Sequential edits to a nanobody against a DUF3783 domain-containing protein

The target is a DUF3783 domain-containing protein from Coprothermobacter.

Target sequence: MVASERFLLFHGFTEEELHVLIKTCKTLFPDKDLVFAVTTETNMQWKVSELIEEVLKEHEYMKQQKGV

Starting nanobody, numbered sequentially along the chain: QVQLVESGGALVQPGGSLRLSCAASGFEGRIHIMRWYRQAPGKEREWVAGMSLTMGLPSYEDSVKGRFTISRDDARNTVYLQMNSLKPEDTAVYYCNVYSKEEYWGQGTQVTVSS

The predicted pose of the binder on its target:
């Protein structure tokens, strides 16, 4: 079963590289609900299932808000 | 009891720097999103910067990109706004905003950029 969101986790990229990667991904998949995250000291301690769950909860909240 | 304590607002000259802090306490869950807003005299409150715990990606309003940096210290439950190259148009009350199950606002700290 294919999820509606497309989740991408980046590790070890610079901020400049991330800007390019995110823009490129959005260009390649303009009709997809893309969700981006980067590893942090905090989230690297989580199970992958927990990371995905928490990121998707935040993503849903942010879709209902003005500004990030 | 949930509490947001902002600090760091001051009077500075154009080109100066300030670091604002917002210390969060009394939260029982993760603080997912921390944001800074500002309101200049006679203007509407506007979003300045935001940072997500789980996604780790900071974001900025266009007029502050490259000058302001948001960061957080998870051990102290504190979010910072480092403001460099300050301009008179940055003069405003700066508000901390956090999301943890619900949205919470701080009381604001005054930043004045004037010669």
């Amino acid at each position: 079963m294919v999820a509606s969101e497309r989740f991408l986790l980046f590790h070890g990229f610079t901020e400049e590289e991330l800007h390019v990667l995110i823009k490129t991904c959005k260009t390649l998949f303009p009709d997809k609900d893309l969700v981006f995250a980067v590893t942090t000291e905090t989230n690297m301690q989580w199970k992958v299932s927990e990371l995905i769950e928490e990121v998707l909860k935040e993503h849903e909240y942010m879709k209902q808000q003005k500004g990030v | 009891q949930v509490q947001l304590v902002e600090s760091g607002g001051a009077l500075v000259q154009p080109g100066g720097s300030l670091r604002l802090s917002c210390a969060a306490s009394g939260f029982e869950g993760r603080i997912h999103i921390m944001r800074w807003y500002r309101q200049a005299p006679g203007k509407e409150r506007e979003w300045v910067a935001g940072m997500s715990l789980t996604m780790g990606l900071p974001s900025y309003e266009d007029s502050v990109k490259g000058r302001f940096t948001i960061s957080r210290d998870d051990a102290r439950n504190t979010v910072y706004l480092q403001m460099n190259s300050l301009k008179p148009e940055d003069t405003a009350v700066y508000y901390c905003n956090v999301y943890s199950k619900e949205e919470y606002w701080g009381q604001g700290t005054q930043v004045t950029v004037s010669s």

The structures are computed, and each reported effect rests on how a structure prediction model scores the interface, not on a measurement; whether any of these designs really binds is unknown.

1. The first variant carries a single edit, T54A, in CDR2 of the binder. T54 packs against target residues W46, E54, V55 and E58. Its backbone hydrogen-bonds to N43 and E58, and its side chain adds a further hydrogen bond to E58. Following T54A, the binder–target complex shows greatly improved predicted binding, and the edit is carried forward. A54 keeps the backbone hydrogen bonds and the packing, losing only the side-chain bond to E58, while the backbone of the neighbouring M55 gains a hydrogen bond to E58. A likely reason is that the small, nonpolar alanine suits this closely packed spot without a hydroxyl group to accommodate.

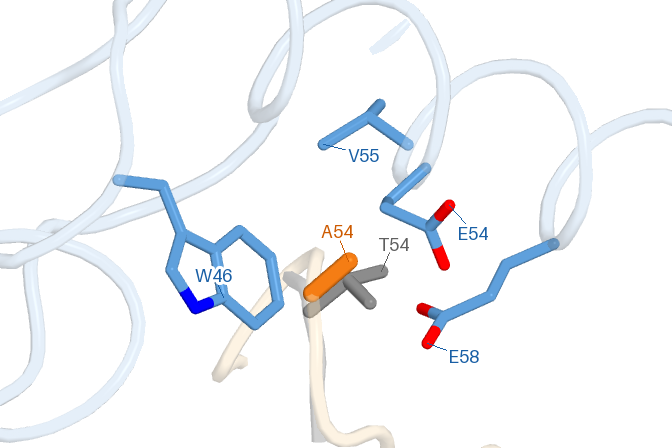
Close-up of T54A, with the old side chain in gray, the new one in orange and target residues W46, E54, V55 and E58 in blue. These views use one predicted model apiece and draw its polar contacts as dashes; some don't hold up in repeat predictions, and the text doesn't count them.

2. The next variant combines R30I, R35W, S52I and L53K. In the incumbent, R30 packs on target W46 and forms salt bridges with E50 and E54; R35 hydrogen-bonds to Y61, and S52 to E58. L53 packs on T42 and W46, and its backbone hydrogen-bonds to E58. For the variant with all four edits, predicted target affinity is far lower than that of the incumbent, which stays in place. The modelled pose is too uncertain for its new contacts to be read. One plausible contribution is the loss of charge at position 30, since isoleucine cannot form salt bridges with E50 and E54, but the four effects cannot be separated.

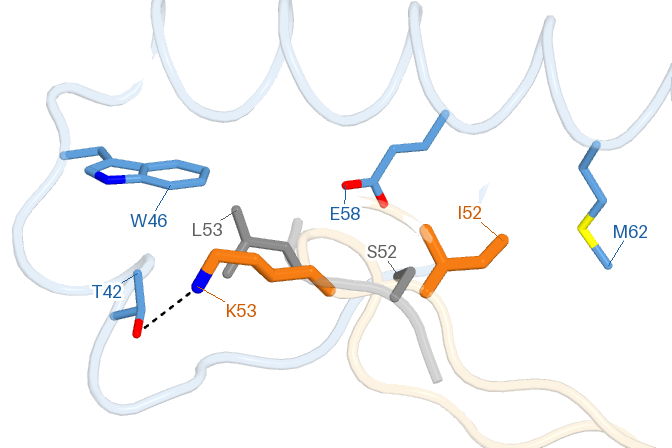
Close-up of L53K and S52I, with target residues T42, W46, E58 and M62.

3. Consider now I33T, S52E and L53I together. I33, in CDR1, packs on target residues E58 and Y61. S52 hydrogen-bonds to E58, while L53 packs on T42 and W46 and makes a backbone hydrogen bond to E58. The combination is predicted to hurt binding badly, and the incumbent is retained. T33 still packs on Y61 but no longer on E58; E52 packs on E58 and M62; I53 keeps its backbone hydrogen bond but loses the packing. Elsewhere, the hydrogen bonds from R35 to Y61 and from D74 to T42 disappear, although L57 gains packing on A37. Placing the negative charge of E52 against the target's E58 probably contributes, though the edits are not tested apart.

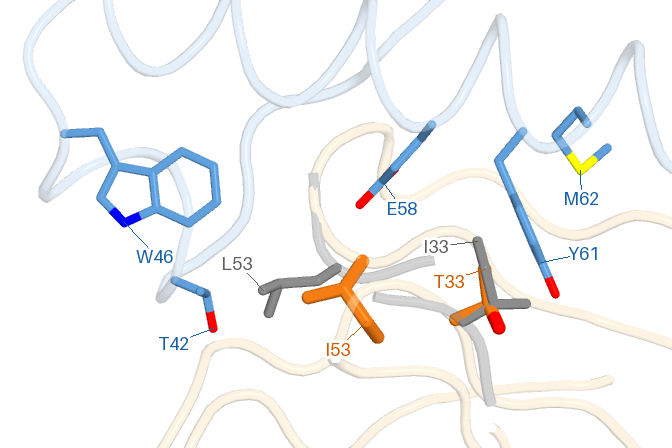
Close-up of L53I and I33T, with target residues T42, W46, E58, Y61 and M62.

4. Another variant joins I33T, R35H, S52A and G56R. I33 packs on target E58 and Y61, R35 hydrogen-bonds to Y61, and S52 hydrogen-bonds to E58. G56, in CDR2, lies at the edge of contact with V38 and T40. Engineered into the incumbent, the four edits greatly loosen the predicted binding, and none is carried forward. The model does not settle on a dependable pose, so no replacement contacts can be described. Exchanging glycine for the much larger arginine at position 56 may crowd the interface, but the result cannot be assigned to any one edit.

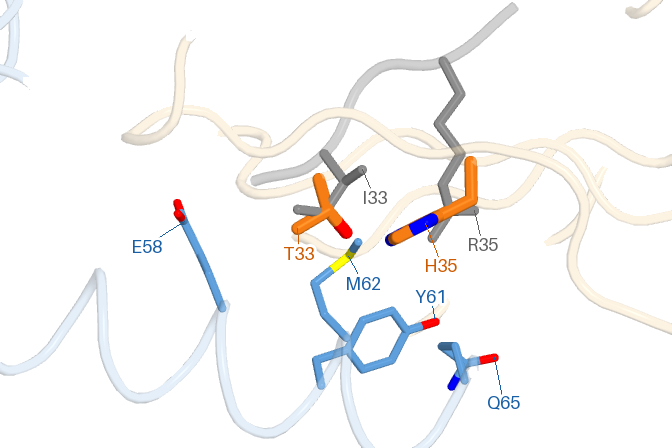
Close-up of I33T and R35H, with target residues E58, Y61, M62 and Q65.

5. The next set, S52G, G56A and L57F, lies entirely in CDR2. S52 supplies a hydrogen bond to target E58, G56 makes only marginal contact with V38 and T40, and L57 packs on F36 and V38. The three edits yield a binder that, compared to the incumbent, is predicted to grip the target far less firmly; the incumbent is unchanged. Here too the modelled placement is unreliable, and the new contacts remain unknown. Glycine has no side chain with which to replace the hydrogen bond of S52, which may account for part of the loss. The contributions of A56 and F57 remain unresolved.

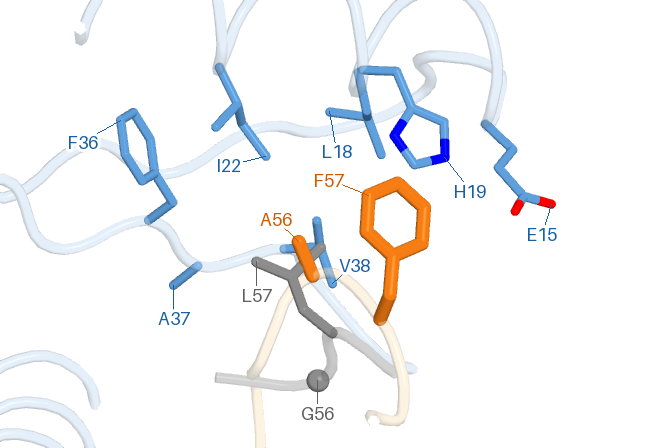
Close-up of L57F and G56A, with target residues E15, L18, H19, I22, F36, A37 and V38.

6. I33K is examined alone. I33 packs on target residues E58 and Y61. Following I33K, the binder–target complex shows severely impaired predicted binding, and I33 stays in the incumbent. K33 packs on E58 and forms a salt bridge with it, but loses Y61. R35 now forms its own salt bridge with E58 and packs on Y61, and W47 packs on M62. Against these gains, R30 loses its packing on W46 and both salt bridges, with E50 and E54. The new charge pairing with E58 apparently does not repay the loss of a nonpolar side chain beside Y61 and of the contacts made by R30.

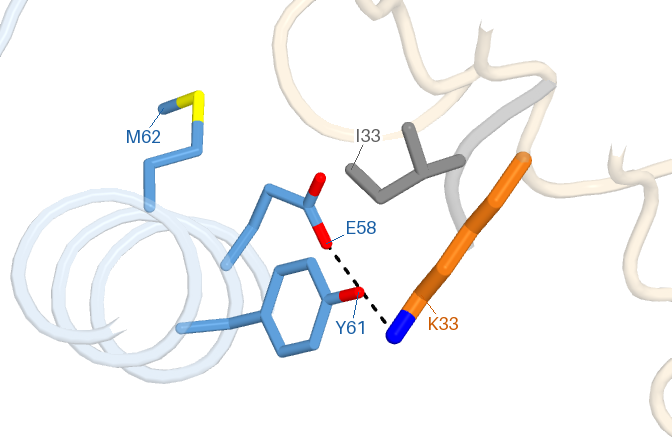
Close-up of I33K, with target residues E58, Y61 and M62.

7. H32Y, S52D and L53M are introduced together. H32, in CDR1, packs on target E54 and E58 and hydrogen-bonds to both. S52 hydrogen-bonds to E58; L53 packs on T42 and W46 and makes a backbone hydrogen bond to E58. For this triple variant, predicted target affinity is far lower than for the incumbent, which remains the reference. Its pose is not defined well enough to list contacts. A negative charge at position 52, where the incumbent's serine meets E58, would be expected to cause repulsion, but Y32 and M53 may also matter.

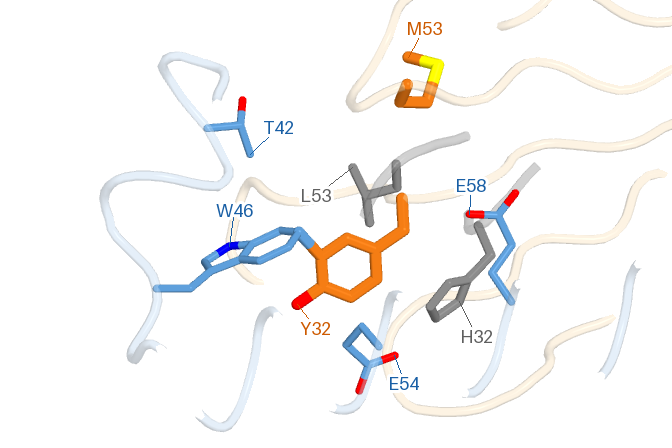
Close-up of L53M and H32Y, with target residues T42, W46, E54 and E58.

8. The next case is I33F, R35K and L53I. I33 packs on target E58 and Y61, R35 hydrogen-bonds to Y61, and L53 packs on T42 and W46 while its backbone hydrogen-bonds to E58. Together these edits are predicted to help binding, and all three are carried forward. F33 packs on E58, Y61, M62 and V68; K35 preserves the hydrogen bond to Y61; I53 keeps the backbone hydrogen bond but not the packing. R30 adds packing on E50 and E54, and R72 a hydrogen bond to T42, while S52 loses its hydrogen bond to E58 and D74 its packing on T42. The larger aromatic surface of F33 is a likely source of the gain, although this variant does not isolate it.

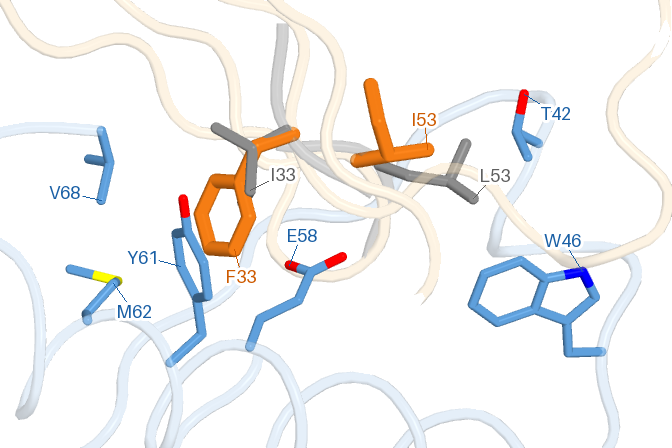
Close-up of I33F and L53I, with target residues T42, W46, E58, Y61, M62 and V68.

9. H32K, A54G and Y99F form the next combination. H32 hydrogen-bonds to target E54 and E58 and packs on E54, K57 and E58. A54 packs on W46, E54, V55 and E58, with backbone hydrogen bonds to N43 and E58. Y99, in CDR3, packs on Y61. Engineered into the incumbent, the three edits are predicted to loosen binding greatly, and they are not kept. K32 retains only a salt bridge with E54, G54 only the backbone hydrogen bonds, and F99 still packs on Y61; the hydrogen bond from E103 to Y61 is lost. The shared outcome is consistent with lost packing at positions 32 and 54, which one salt bridge does not offset.

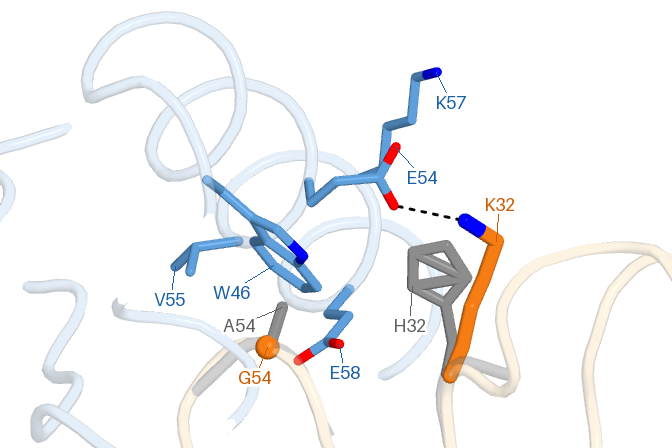
Close-up of A54G and H32K, with target residues W46, E54, V55, K57 and E58.

10. F33I is tested alone in the current incumbent. F33 packs on target residues E58, Y61, M62 and V68. This edit yields a binder that is predicted to grip the target less firmly than the incumbent, so F33 stays. I33 still packs on E58, Y61 and M62 but no longer reaches V68, while E103 gains packing on Y61. The smaller, non-aromatic side chain probably covers less of this nonpolar patch.

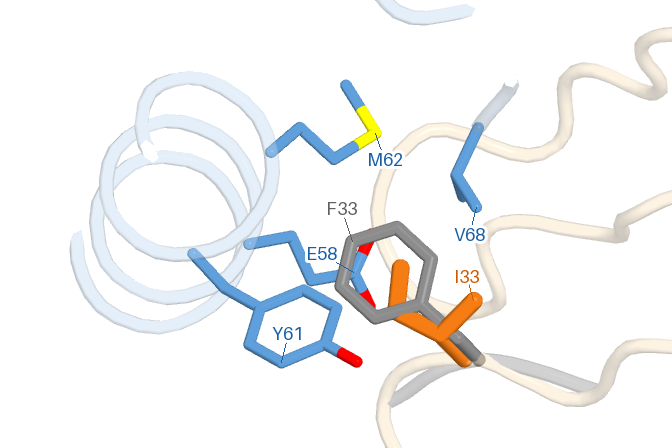
Close-up of F33I, with target residues E58, Y61, M62 and V68.

11. R30P, S52M, S59H and Y99Q are combined next. R30 packs on target W46, E50 and E54 and forms salt bridges with both glutamates. S52 has only marginal contact with E58, the side chain of S59 hydrogen-bonds to the backbone of V68, and Y99 packs on Y61. Following these edits, the complex shows severely impaired predicted binding, and the incumbent stands. P30 and Q99 have no lasting target contacts. M52 packs on E58, Y61 and M62, and H59 packs on M62 in place of the hydrogen bond of S59. H32 also loses its hydrogen bond to E54 and packing on E58, and F33 its packing on M62. Loss of the positive charge at position 30 is a plausible contributor, within a result shared by four edits.

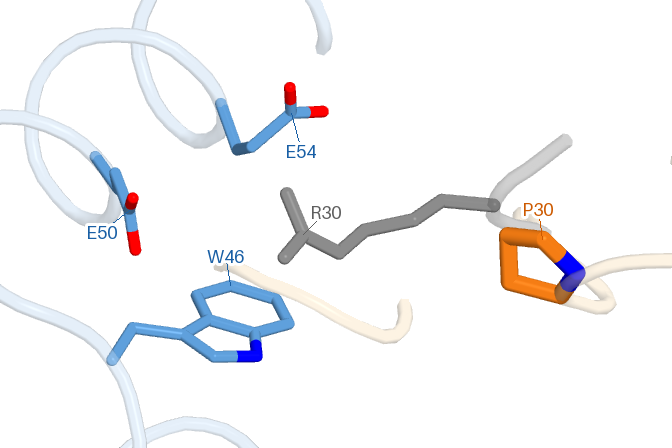
Close-up of R30P, with target residues W46, E50 and E54.

12. The following variant holds G29D, S52A, E102R and E103D. Neither G29 nor E102 has a lasting contact with the target. S52 lies at the margin of E58, and E103 hydrogen-bonds to Y61. For the variant with these four edits, predicted target affinity is higher than for the incumbent, and all four are carried forward. D29 and R102 still make no lasting contact, A52 remains marginal to E58, and D103 has only a slight contact with Y61 in place of the hydrogen bond. These contacts do not explain the improvement, and no single edit can be credited.

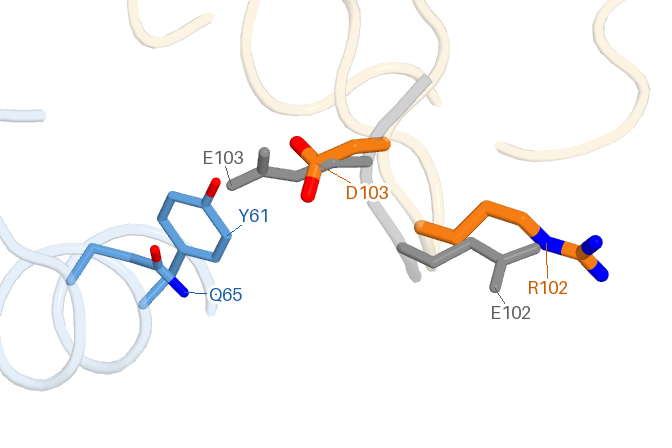
Close-up of E103D and E102R, with target residues Y61 and Q65.

13. H32Y now appears on its own. H32 hydrogen-bonds to target E54 and E58 and packs on E54, K57 and E58. The edit is predicted to hurt binding, and the histidine is retained. Y32 keeps all of the packing and the hydrogen bond to E54, but loses the one to E58; R30 also gives up its packing on E50. The missing polar contact with E58 is the likeliest reason, since the packing of residue 32 itself is unchanged.

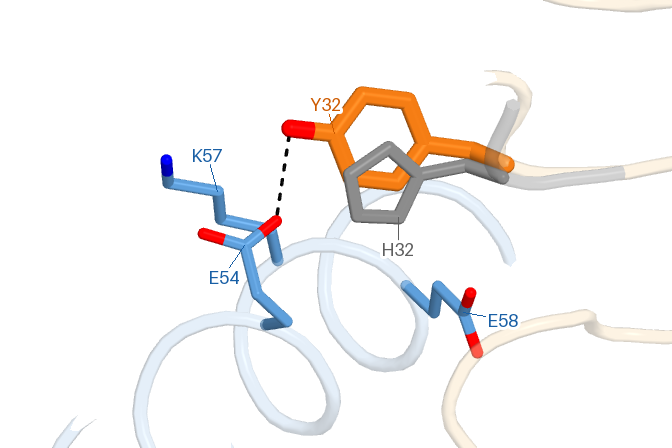
Close-up of H32Y, with target residues E54, K57 and E58.

14. R30N, A54T and Y99L are made together. R30 packs on target W46, E50 and E54 and forms salt bridges with the two glutamates. A54 packs on W46, E54, V55 and E58, with backbone hydrogen bonds to N43 and E58, and Y99 packs on Y61. Engineered into the incumbent, the trio is predicted to loosen binding greatly, and it is set aside. N30 makes only a hydrogen bond to E54. T54 keeps the contacts of A54 and adds a side-chain hydrogen bond to E58, while L99 packs on Q65 instead of Y61. H32 gains packing on Y61 but loses its hydrogen bond to E54, and F33 no longer packs on E58 or Y61. Asparagine carries no charge to pair with E50 and E54, which probably accounts for part of the loss.

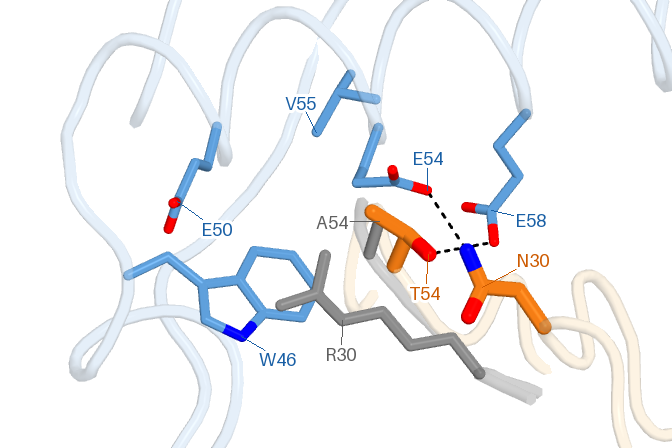
Close-up of A54T and R30N, with target residues W46, E50, E54, V55 and E58.

15. A54P, G56L and S59G alter three CDR2 positions. A54 packs on target W46, E54, V55 and E58 and makes backbone hydrogen bonds to N43 and E58. G56 touches V38 and T40 only lightly, and the side chain of S59 hydrogen-bonds to the backbone of V68. The edits yield a binder predicted to grip the target far less firmly than the incumbent, which is kept. The model gives no trustworthy arrangement from which to read contacts. Proline's rigid ring may disturb the backbone at position 54, but L56 and G59 could contribute equally.

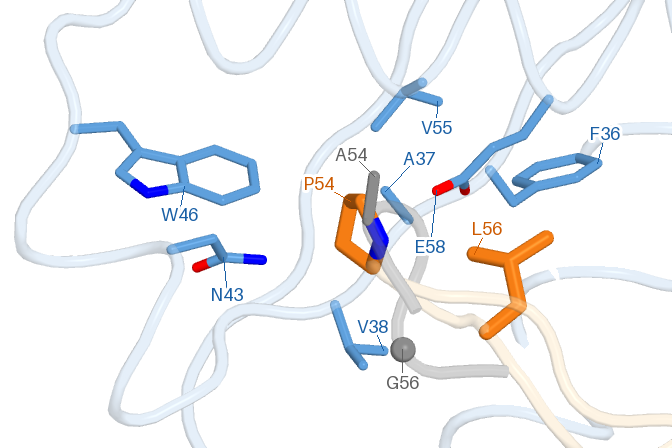
Close-up of A54P and G56L, with target residues F36, A37, V38, N43, W46, V55 and E58.

16. The last variant unites F33L, I53L, A54V and M55R. F33 packs on target E58, Y61, M62 and V68; I53 is marginal to E58; A54 packs on W46, E54, V55 and E58, with backbone hydrogen bonds to N43 and E58. M55 packs on A37, V55, E58, H59 and M62, and its backbone hydrogen-bonds to V38 and E58. Following these edits, the complex shows severely impaired predicted binding, and the incumbent remains. L33 loses V68, L53 gains a backbone hydrogen bond to E58, and V54 keeps the contacts of A54. R55 keeps its backbone bonds and gains a salt bridge with E58, but loses packing on V55 and E58. A52 and D103 gain contacts with M62 and Y61, respectively, while R30 loses packing on E50 and R72 its hydrogen bond to T42. Reduced nonpolar packing at positions 33 and 55 may outweigh the added charge pairing.

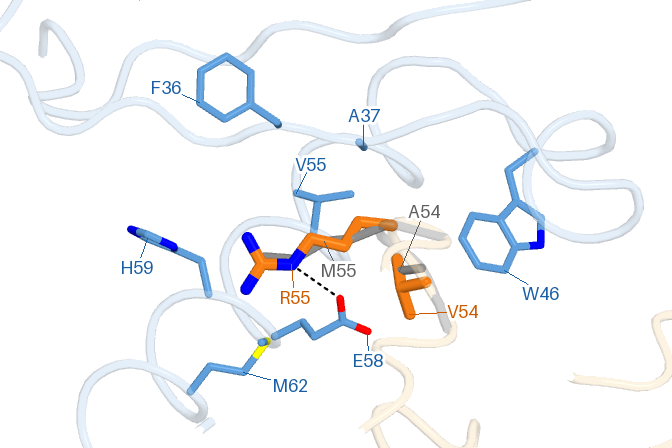
Close-up of M55R and A54V, with target residues F36, A37, W46, V55, E58, H59 and M62.

The overall best design is therefore the variant that adds G29D, S52A, E102R and E103D to the earlier T54A, I33F, R35K and L53I. It is predicted to bind far better than the starting nanobody.

Final nanobody: QVQLVESGGALVQPGGSLRLSCAASGFEDRIHFMKWYRQAPGKEREWVAGMAIAMGLPSYEDSVKGRFTISRDDARNTVYLQMNSLKPEDTAVYYCNVYSKRDYWGQGTQVTVSS

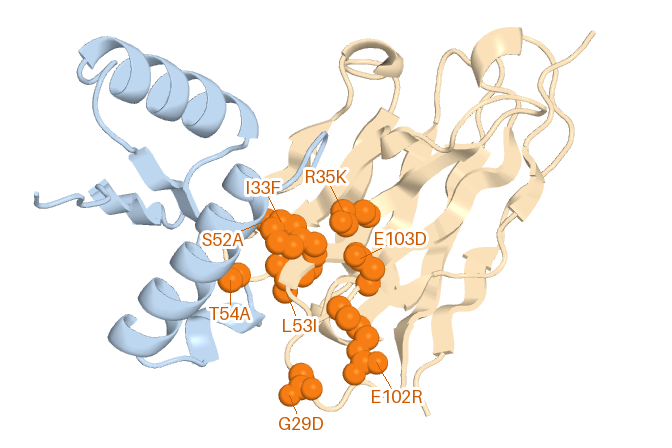
The whole final complex, with the target in pale blue, the binder in pale orange and the side chains that differ from the start shown as orange spheres.

What this target wants from a binder, as far as the predictions show, is a nonpolar centre flanked by well-placed polar and charged contacts. At binder position 33 they favor a large aromatic side chain: phenylalanine packs on target E58, Y61, M62 and V68, and isoleucine is predicted to be worse when tested alone. Lysine is also strongly disfavored in place of isoleucine, despite its salt bridge with E58. At position 54 they favor small, nonpolar alanine over threonine; glycine, valine and proline appear only in losing combinations, so their individual effects are open.

Arginine at position 30 suits the acidic pair E50 and E54, and every variant that replaces it is predicted to be far worse, though always alongside other edits. Histidine at 32 is favored over tyrosine, apparently for its polar contact with E58. Methionine at 55, leucine at 57 and tyrosine at 99 supply further packing and are best kept, with the caution that their replacements are never tested alone. Position 35 accepts lysine, which still hydrogen-bonds to Y61, and position 52 accepts alanine, in each case as part of an improved combination.

The predictions advise against acidic side chains at position 52, close to E58, and against trading nonpolar packing for a single new salt bridge. Replacing G56 is also a risk, although that evidence comes only from combined edits.